User: An arginine on an exposed loop stands out in this site on a Pseudomonas adhesin. I have the target and an antibody Fv to start from.

The target is: MTGQLTSLRKNFDVKNTNGGISARLNAEPYLSNGRPSDNIALIVTFNRKRLTVDAEQVISELDGRLGKRVGLEVAAADIPDGYQPGDYFGSVHMIFEALAP

The starting Fv is: VH: DVQLQESGPSLVKPSQTLSLTCSVTGDSITSDYWSWIRKFPGNRLEYMGFVDYDGSAFYNPSLKSRISITRDTSKNQYYLDLNSVTTEDTATYYCANDDLDYWGQGTLVTVSA VL: DIVLTQSPATLSVTPGNSVSLSCRASQSIDKDLHWYQQKSHESPRLLIKYATTLESGIPSRFSGSGSGTDFTLSINSVETEDFGMYFCQQMYMRPETFGGGTKLEIK

The two are predicted to dock like this:
């Protein structure tokens, strides 16, 4: 019935001496137990911005040049009735691009 | 120049719902994540949860069945509802942004019969 | 949950002297630790982000050090306005947790 997955957080020092940084997901991420109807969508947030398959600037030019410590968080989307049992696994593929001025 | 201010009753009876409002000025609540933190007698702090810029909420698992955090963007306010309170819920309640560098002044809520 | 243990619980100091406050984590949290000050009848005030980064507007007599599990807040030449409670907080994983606090008081 219910099991709440703990979100994973990892903080990173980021820097781009030439400017900002953009990020996107290669595809919408999920966890699978082998049954597609049980898939659990993942919400990926970098520097407090939710990532999608569309590129978005996630580090400003100023912050990139100065360097900043920012968070990457991966969380399972809430499901009102909880998650189905099973061993879940999946992967998150992120693409970061150093932006030029 | 972001300012946060808590408001609500200072006394709540056991088994009732504790309801607090945080009013935010100087910024739109759609531009940040907004948190509730409480401080118990004896100086223990507990992070209760937050509401994000799209209205989704995260709750400390210790409170999940009893807590609700919501918002009203037209009033630039967000809310705490804590159900089924006991005397153990007596604390000073703070609203804050997610980075916890802007805090409200805090409001003491006493749960007593 | 990650437990943060602060010591000592109370630290008495004469103004002008220097002090160090300890925060120990139950597991490695990299440098993902913040320090707060809270004076009587006031809200907490962020002093140090990510173990070592002094927040804007905080006097330079405050400094932070440490990584992994052991962290220290140092106050060089304590001033009378520094008395109050000090808390550490981890932001390595949710739920964010706080230490039990150290009370800094006049000797």

How do they fit together?

Reply: All structures and binding effects here are computed, and none is measured. HC and LC denote the antibody's heavy and light chains, each numbered sequentially.

That arginine is target R48. HC Y33 lies against it, and HC D32, D98 and D99 form salt bridges with it. The LC meets the target's strands, pairing LC D30 with target K10, LC K31 with D13, LC D32 with R69, LC R94 with E73 and LC E96 with R9. Each candidate is compared with the reference, the best design so far.

User: What does HC D32Q do in CDR-H1?

Reply: It is predicted to diminish binding. The aspartate pairs with target R48, whereas glutamine can hydrogen-bond but has no charge. Losing that attraction may be the cause, though the candidate has no reliable pose to confirm it. The starting design remains the reference.

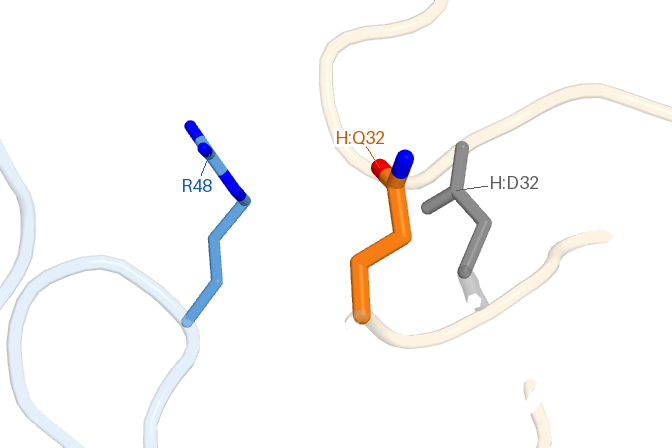
HC D32Q is shown near target R48, with the old side chain gray, the new one orange and target residues blue. These views use one predicted model apiece and draw its polar contacts as dashes; the text counts only contacts that most of the models share.

User: What about LC I29V, D32S and M91D together?

Reply: The combination is predicted to be strongly deleterious and is dropped. In the reference, LC I29 has no lasting target contact, LC D32 engages target N11 and R69, and the LC M91 backbone hydrogen-bonds to target R9 and N11. Serine cannot keep the salt bridge to R69, but with three edits and no dependable pose, the blame cannot be assigned.

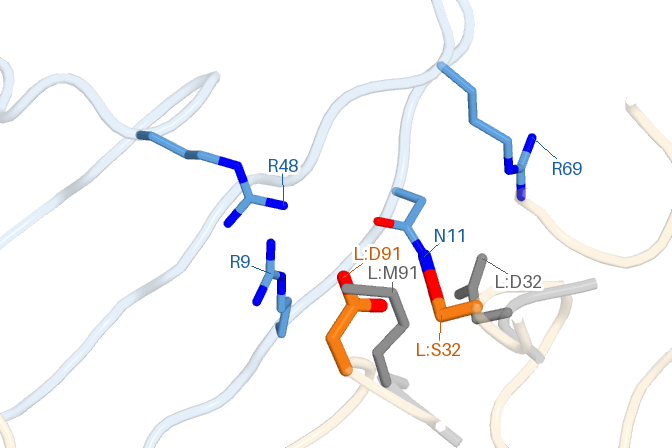
LC M91D and D32S appear with target R9, N11, R48 and R69.

User: How does HC S56L fare in CDR-H2?

Reply: This candidate is predicted to bind more tightly, and it becomes the reference. The serine makes no consistent contact, while leucine just reaches target I43 and R50. A little extra nonpolar contact may help, although so light a touch is only a partial explanation.

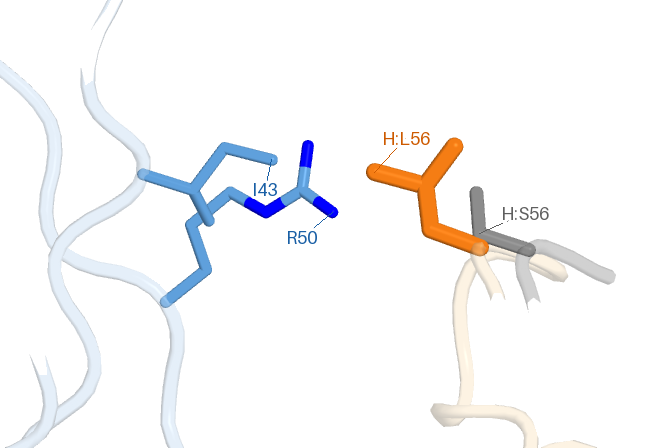
HC S56L is drawn beside target I43 and R50.

User: And LC D32L in CDR-L1?

Reply: It is expected to reduce affinity sharply, so the aspartate stays. LC D32 rests against target N11, hydrogen-bonds to it and forms a salt bridge with target R69. Leucine is similar in size but can make neither polar interaction, which probably explains the loss. Its own placement is uncertain.

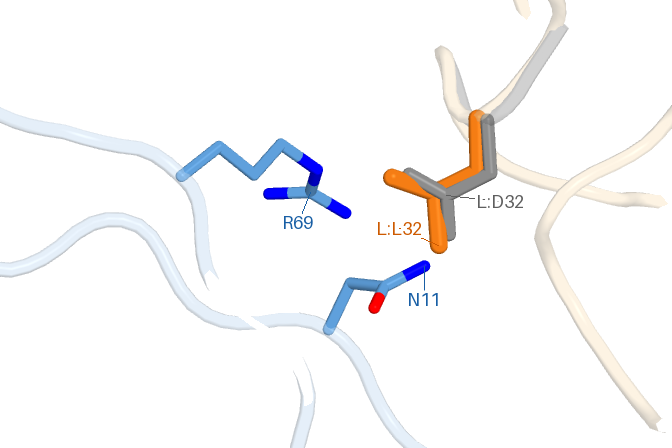
LC D32L is overlaid on the reference pose with target N11 and R69.

User: What happens with HC D98W in CDR-H3?

Reply: The edit is predicted to be very harmful and is not kept. HC D98 lies against target R48 and pairs with its charge. Tryptophan can stack on arginine in principle, but no convincing pose emerges here. Its bulk may not fit, and the salt bridge is forfeited too.

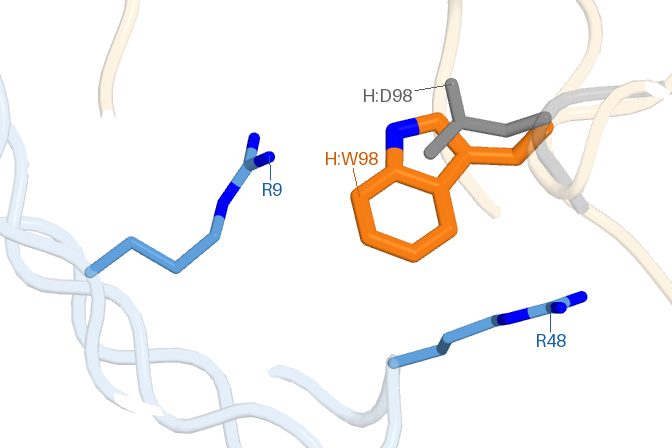
HC D98W is shown with target R9 and R48.

User: Suppose HC F50H comes with LC K31Y and R94K?

Reply: Together they are predicted to diminish binding, leaving the reference unchanged. HC position 50 makes no steady contact either way. LC K31Y trades a salt bridge to target D13 for hydrogen bonds to D13 and R69, and removes a positive charge near R69. LC R94K keeps the salt bridge to target E73 but shifts its packing from R9 to S7 and E73, while LC E96 settles against R9. The lost D13 pairing could matter, but no edit is isolated.

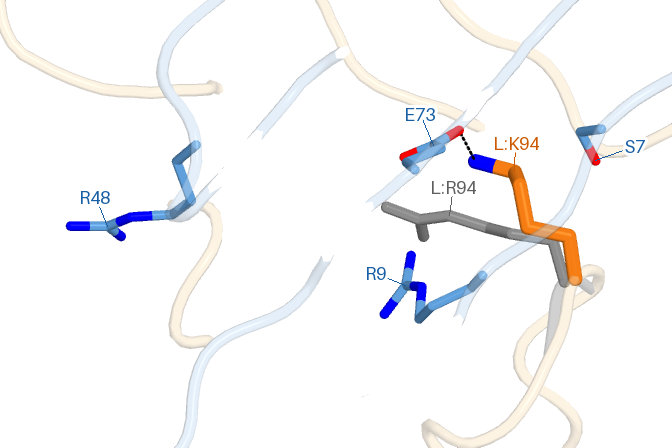
LC R94K is pictured among target S7, R9, R48 and E73.

User: What is the effect of LC D32P?

Reply: The candidate is predicted to bind far more weakly and is set aside. Proline cannot reproduce the aspartate's bonds to target N11 and R69, and it may also distort CDR-L1. No pose is trustworthy, but the agreement with leucine suggests that this spot needs its carboxylate.

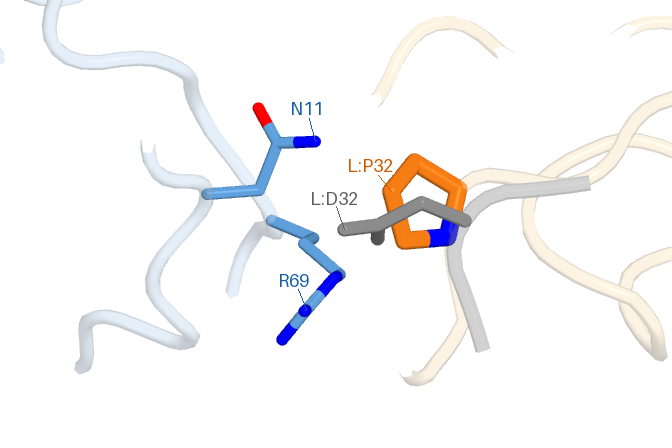
LC D32P is superimposed on the reference pose beside target N11 and R69.

User: How about LC Y50W in CDR-L2?

Reply: It is expected to enhance affinity and joins the reference. Tyrosine lies against target R69, whereas tryptophan covers both R69 and N11. The broader ring plausibly adds packing around the same two residues that LC D32 binds.

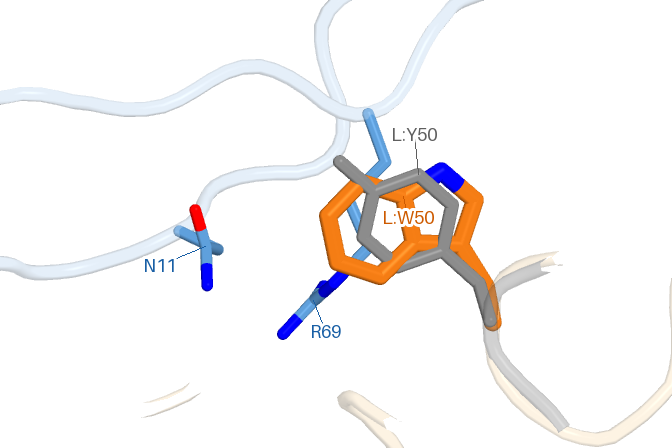
LC Y50W appears next to target N11 and R69.

User: What do LC M91T, Y92W and R94Y do in CDR-L3?

Reply: This set is predicted to be highly deleterious, and none of it carries forward. In the reference, the LC M91 backbone bonds to target R9 and N11, and LC Y92 grazes both. LC R94 leans on R9 despite their like charges and pairs with target E73. Tyrosine cannot form that salt bridge, and the other edits might disturb the loop, but without a credible pose these remain guesses.

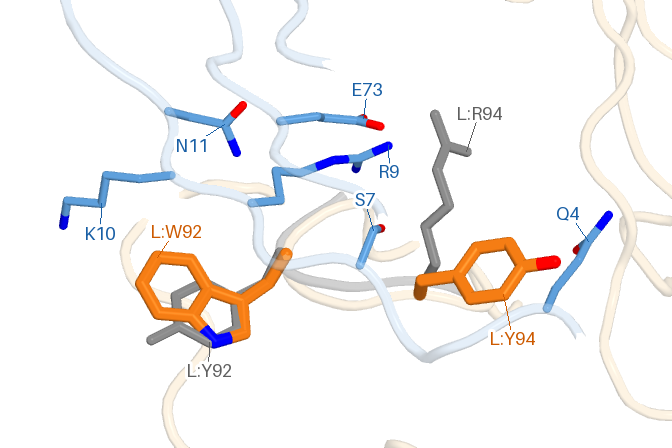
LC Y92W and R94Y are laid onto the reference pose with target Q4, S7, R9, K10, N11 and E73.

User: And HC Y33W and L56E with LC Y92F?

Reply: The net effect is predicted to be neutral, so the reference stands. HC W33 retains tyrosine's packing on target R48 and the hydrogen bond to its backbone, and adds contact with target T45. HC E56 only brushes target I43, as leucine does, and LC F92 stays in light contact with target R9 and N11. The edits could each be minor, or they could cancel.

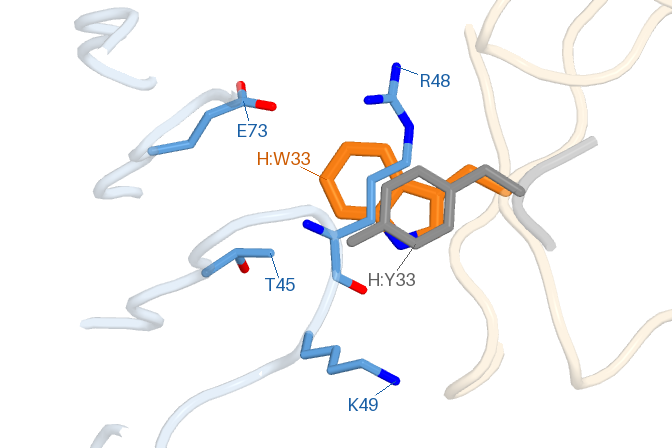
HC Y33W is drawn with target T45, R48, K49 and E73.

User: What about LC M91A alone?

Reply: It is predicted to be harmless but no improvement, and is not adopted. The hydrogen bonds to target R9 and N11 come from the backbone, so alanine keeps them, which suggests that methionine's side chain is dispensable. Elsewhere, HC Y47 and F50 gain contact with target L5, and HC L56 with target T2, without evident benefit.

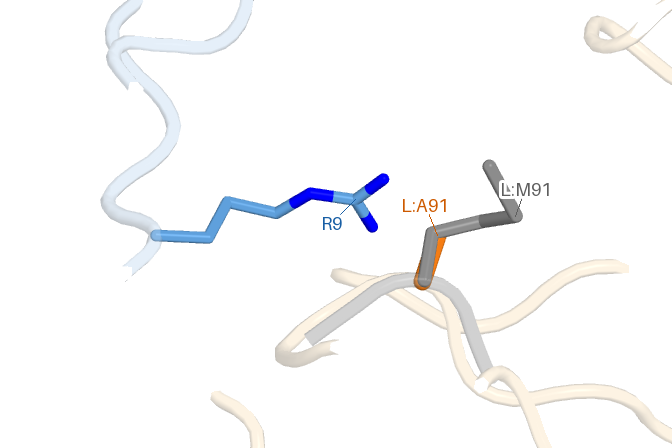
LC M91A is shown beside target R9.

User: How do HC Y33E, Y53W and D98I fare together?

Reply: They are expected to leave affinity about the same, and the reference holds. All three new residues lie against target R48. The hydrogen bond to its backbone passes from HC position 33 to HC W53, which lacks tyrosine's contact with target K49. HC I98 gives up the salt bridge, so that pairing seems dispensable in this setting. Tryptophan's penalty at position 98 may therefore owe something to size, unless the other edits here compensate.

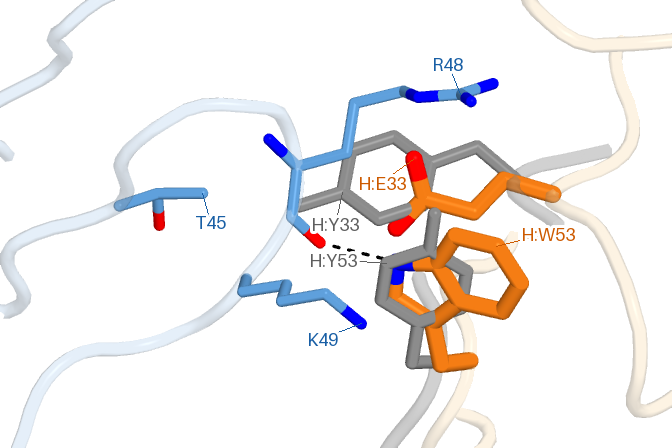
HC Y53W and Y33E appear with target T45, R48 and K49.

User: What comes of HC Y53T and Y59N with LC M91A?

Reply: The trio is predicted to boost binding and becomes the reference. HC T53 only skims target R48, where tyrosine packs against R48 and K49. HC position 59 has no steady contact before or after, LC A91 keeps its backbone bonds, and HC Y33 loses its hydrogen bond to the R48 backbone. These contacts do not explain the gain. Since LC M91A alone is predicted to be neutral, the HC edits probably contribute, but their shares are unknown.

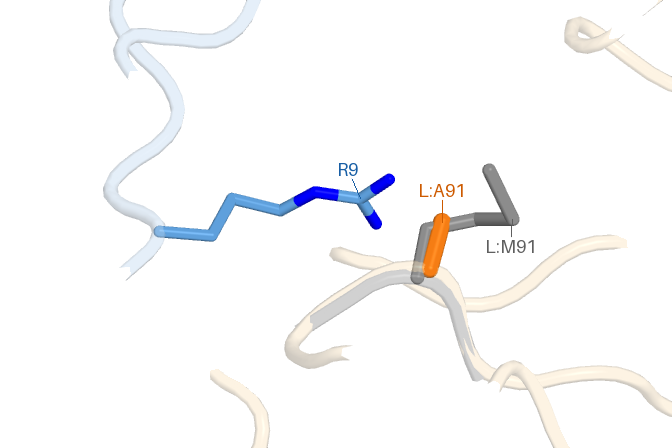
LC M91A is pictured with target R9.

User: What does HC L56M do?

Reply: It is predicted to be neutral, so leucine stays. Methionine exchanges faint contacts with target I43 and R50 for packing against target M1 and T2, while HC D52 loses a salt bridge to R50. The gain and loss may offset each other.

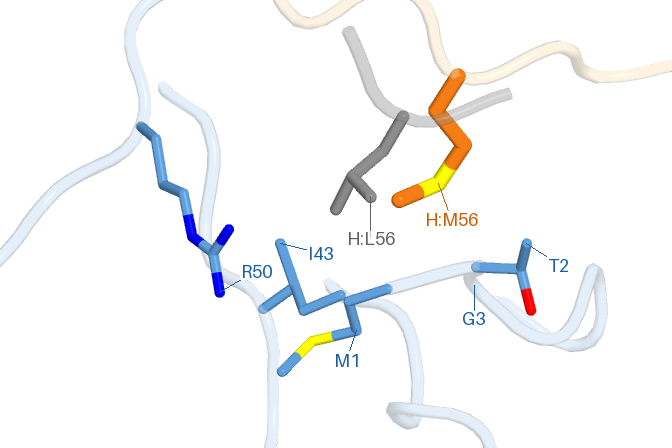
HC L56M is drawn among target M1, T2, G3, I43 and R50.

User: And HC T53N and D98Y with LC E96K?

Reply: This candidate is expected to reduce affinity greatly and is discarded. HC N53 touches target R48 as lightly as threonine does, and HC Y98 keeps the packing on R48 without the salt bridge. LC E96K reverses a charge that pairs with target R9, and the lysine finds no stable partner. HC D52 and D54 also lose salt bridges to target R50, and LC A91 loses its backbone bond to R9. Repulsion from R9 and bulk beside R48 are both plausible causes, though neither is isolated.

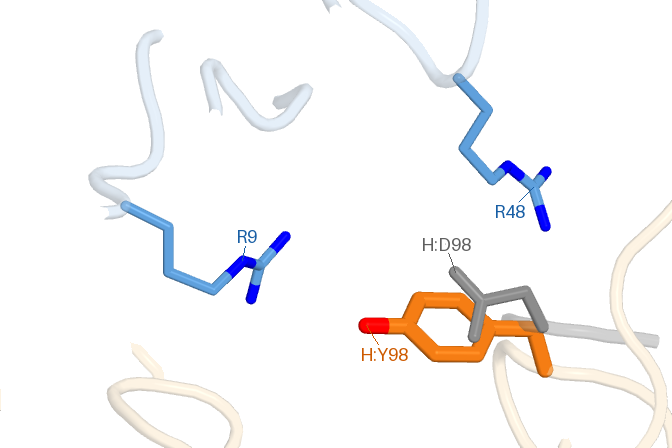
HC D98Y is shown alongside target R9 and R48.

User: What about HC Y33W by itself?

Reply: It is predicted to be beneficial and enters the reference. Tyrosine here packs only against target R48. Tryptophan spans target T45, R48 and E73 and restores the hydrogen bond to the R48 backbone, which likely accounts for the gain. In its earlier combination, the accompanying edits or the different reference may have hidden this benefit.

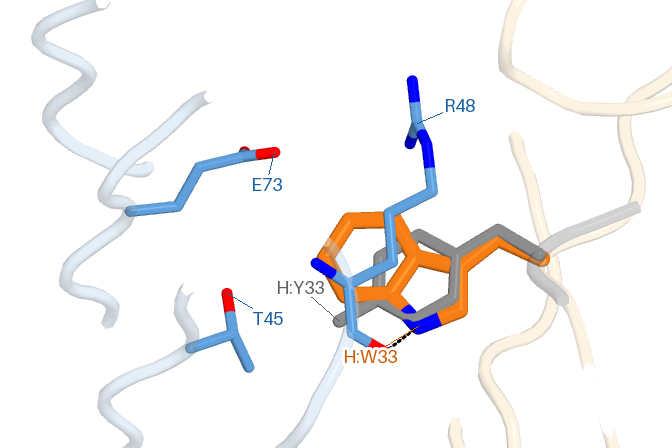
HC Y33W appears with target T45, R48 and E73.

User: Which design is best overall, and what does this target want?

Reply: The best carries HC Y33W, Y53T, S56L and Y59N with LC Y50W and M91A. It is predicted to bind far more tightly than the start, with a confidently modelled interface.

Its sequence is: VH: DVQLQESGPSLVKPSQTLSLTCSVTGDSITSDWWSWIRKFPGNRLEYMGFVDTDGLAFNNPSLKSRISITRDTSKNQYYLDLNSVTTEDTATYYCANDDLDYWGQGTLVTVSA VL: DIVLTQSPATLSVTPGNSVSLSCRASQSIDKDLHWYQQKSHESPRLLIKWATTLESGIPSRFSGSGSGTDFTLSINSVETEDFGMYFCQQAYMRPETFGGGTKLEIK

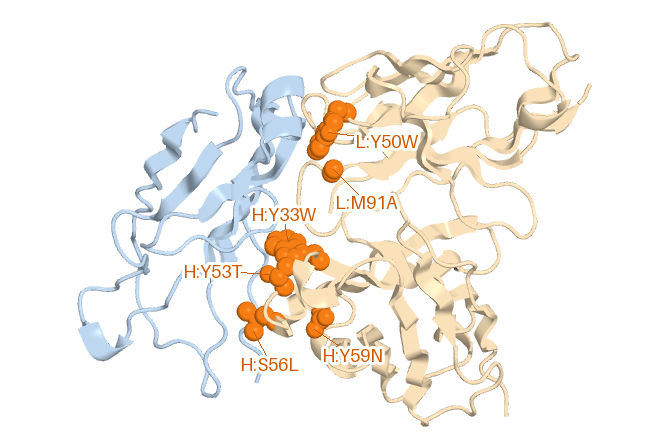
The whole final complex shows the target in pale blue, the binder in pale orange and the side chains that differ from the start as orange spheres.

The predictions favor acidic residues and broad aromatic rings around the target's arginines. At target R48, that means tryptophan at HC 33, with HC D98 and D99 supplying negative charge. At target N11 and R69, it means aspartate at LC 32 and tryptophan at LC 50. LC 91 works through its backbone, so alanine suffices, and leucine is preferred to serine at the edge position HC 56.

The best design also keeps LC D30, K31, R94 and E96 paired with target K10, D13, E73 and R9, respectively, though none of these is tested alone. The predictions argue against replacing LC D32, neutralizing HC D32 or putting a bulky aromatic at HC 98, and more tentatively against a positive charge at LC 96.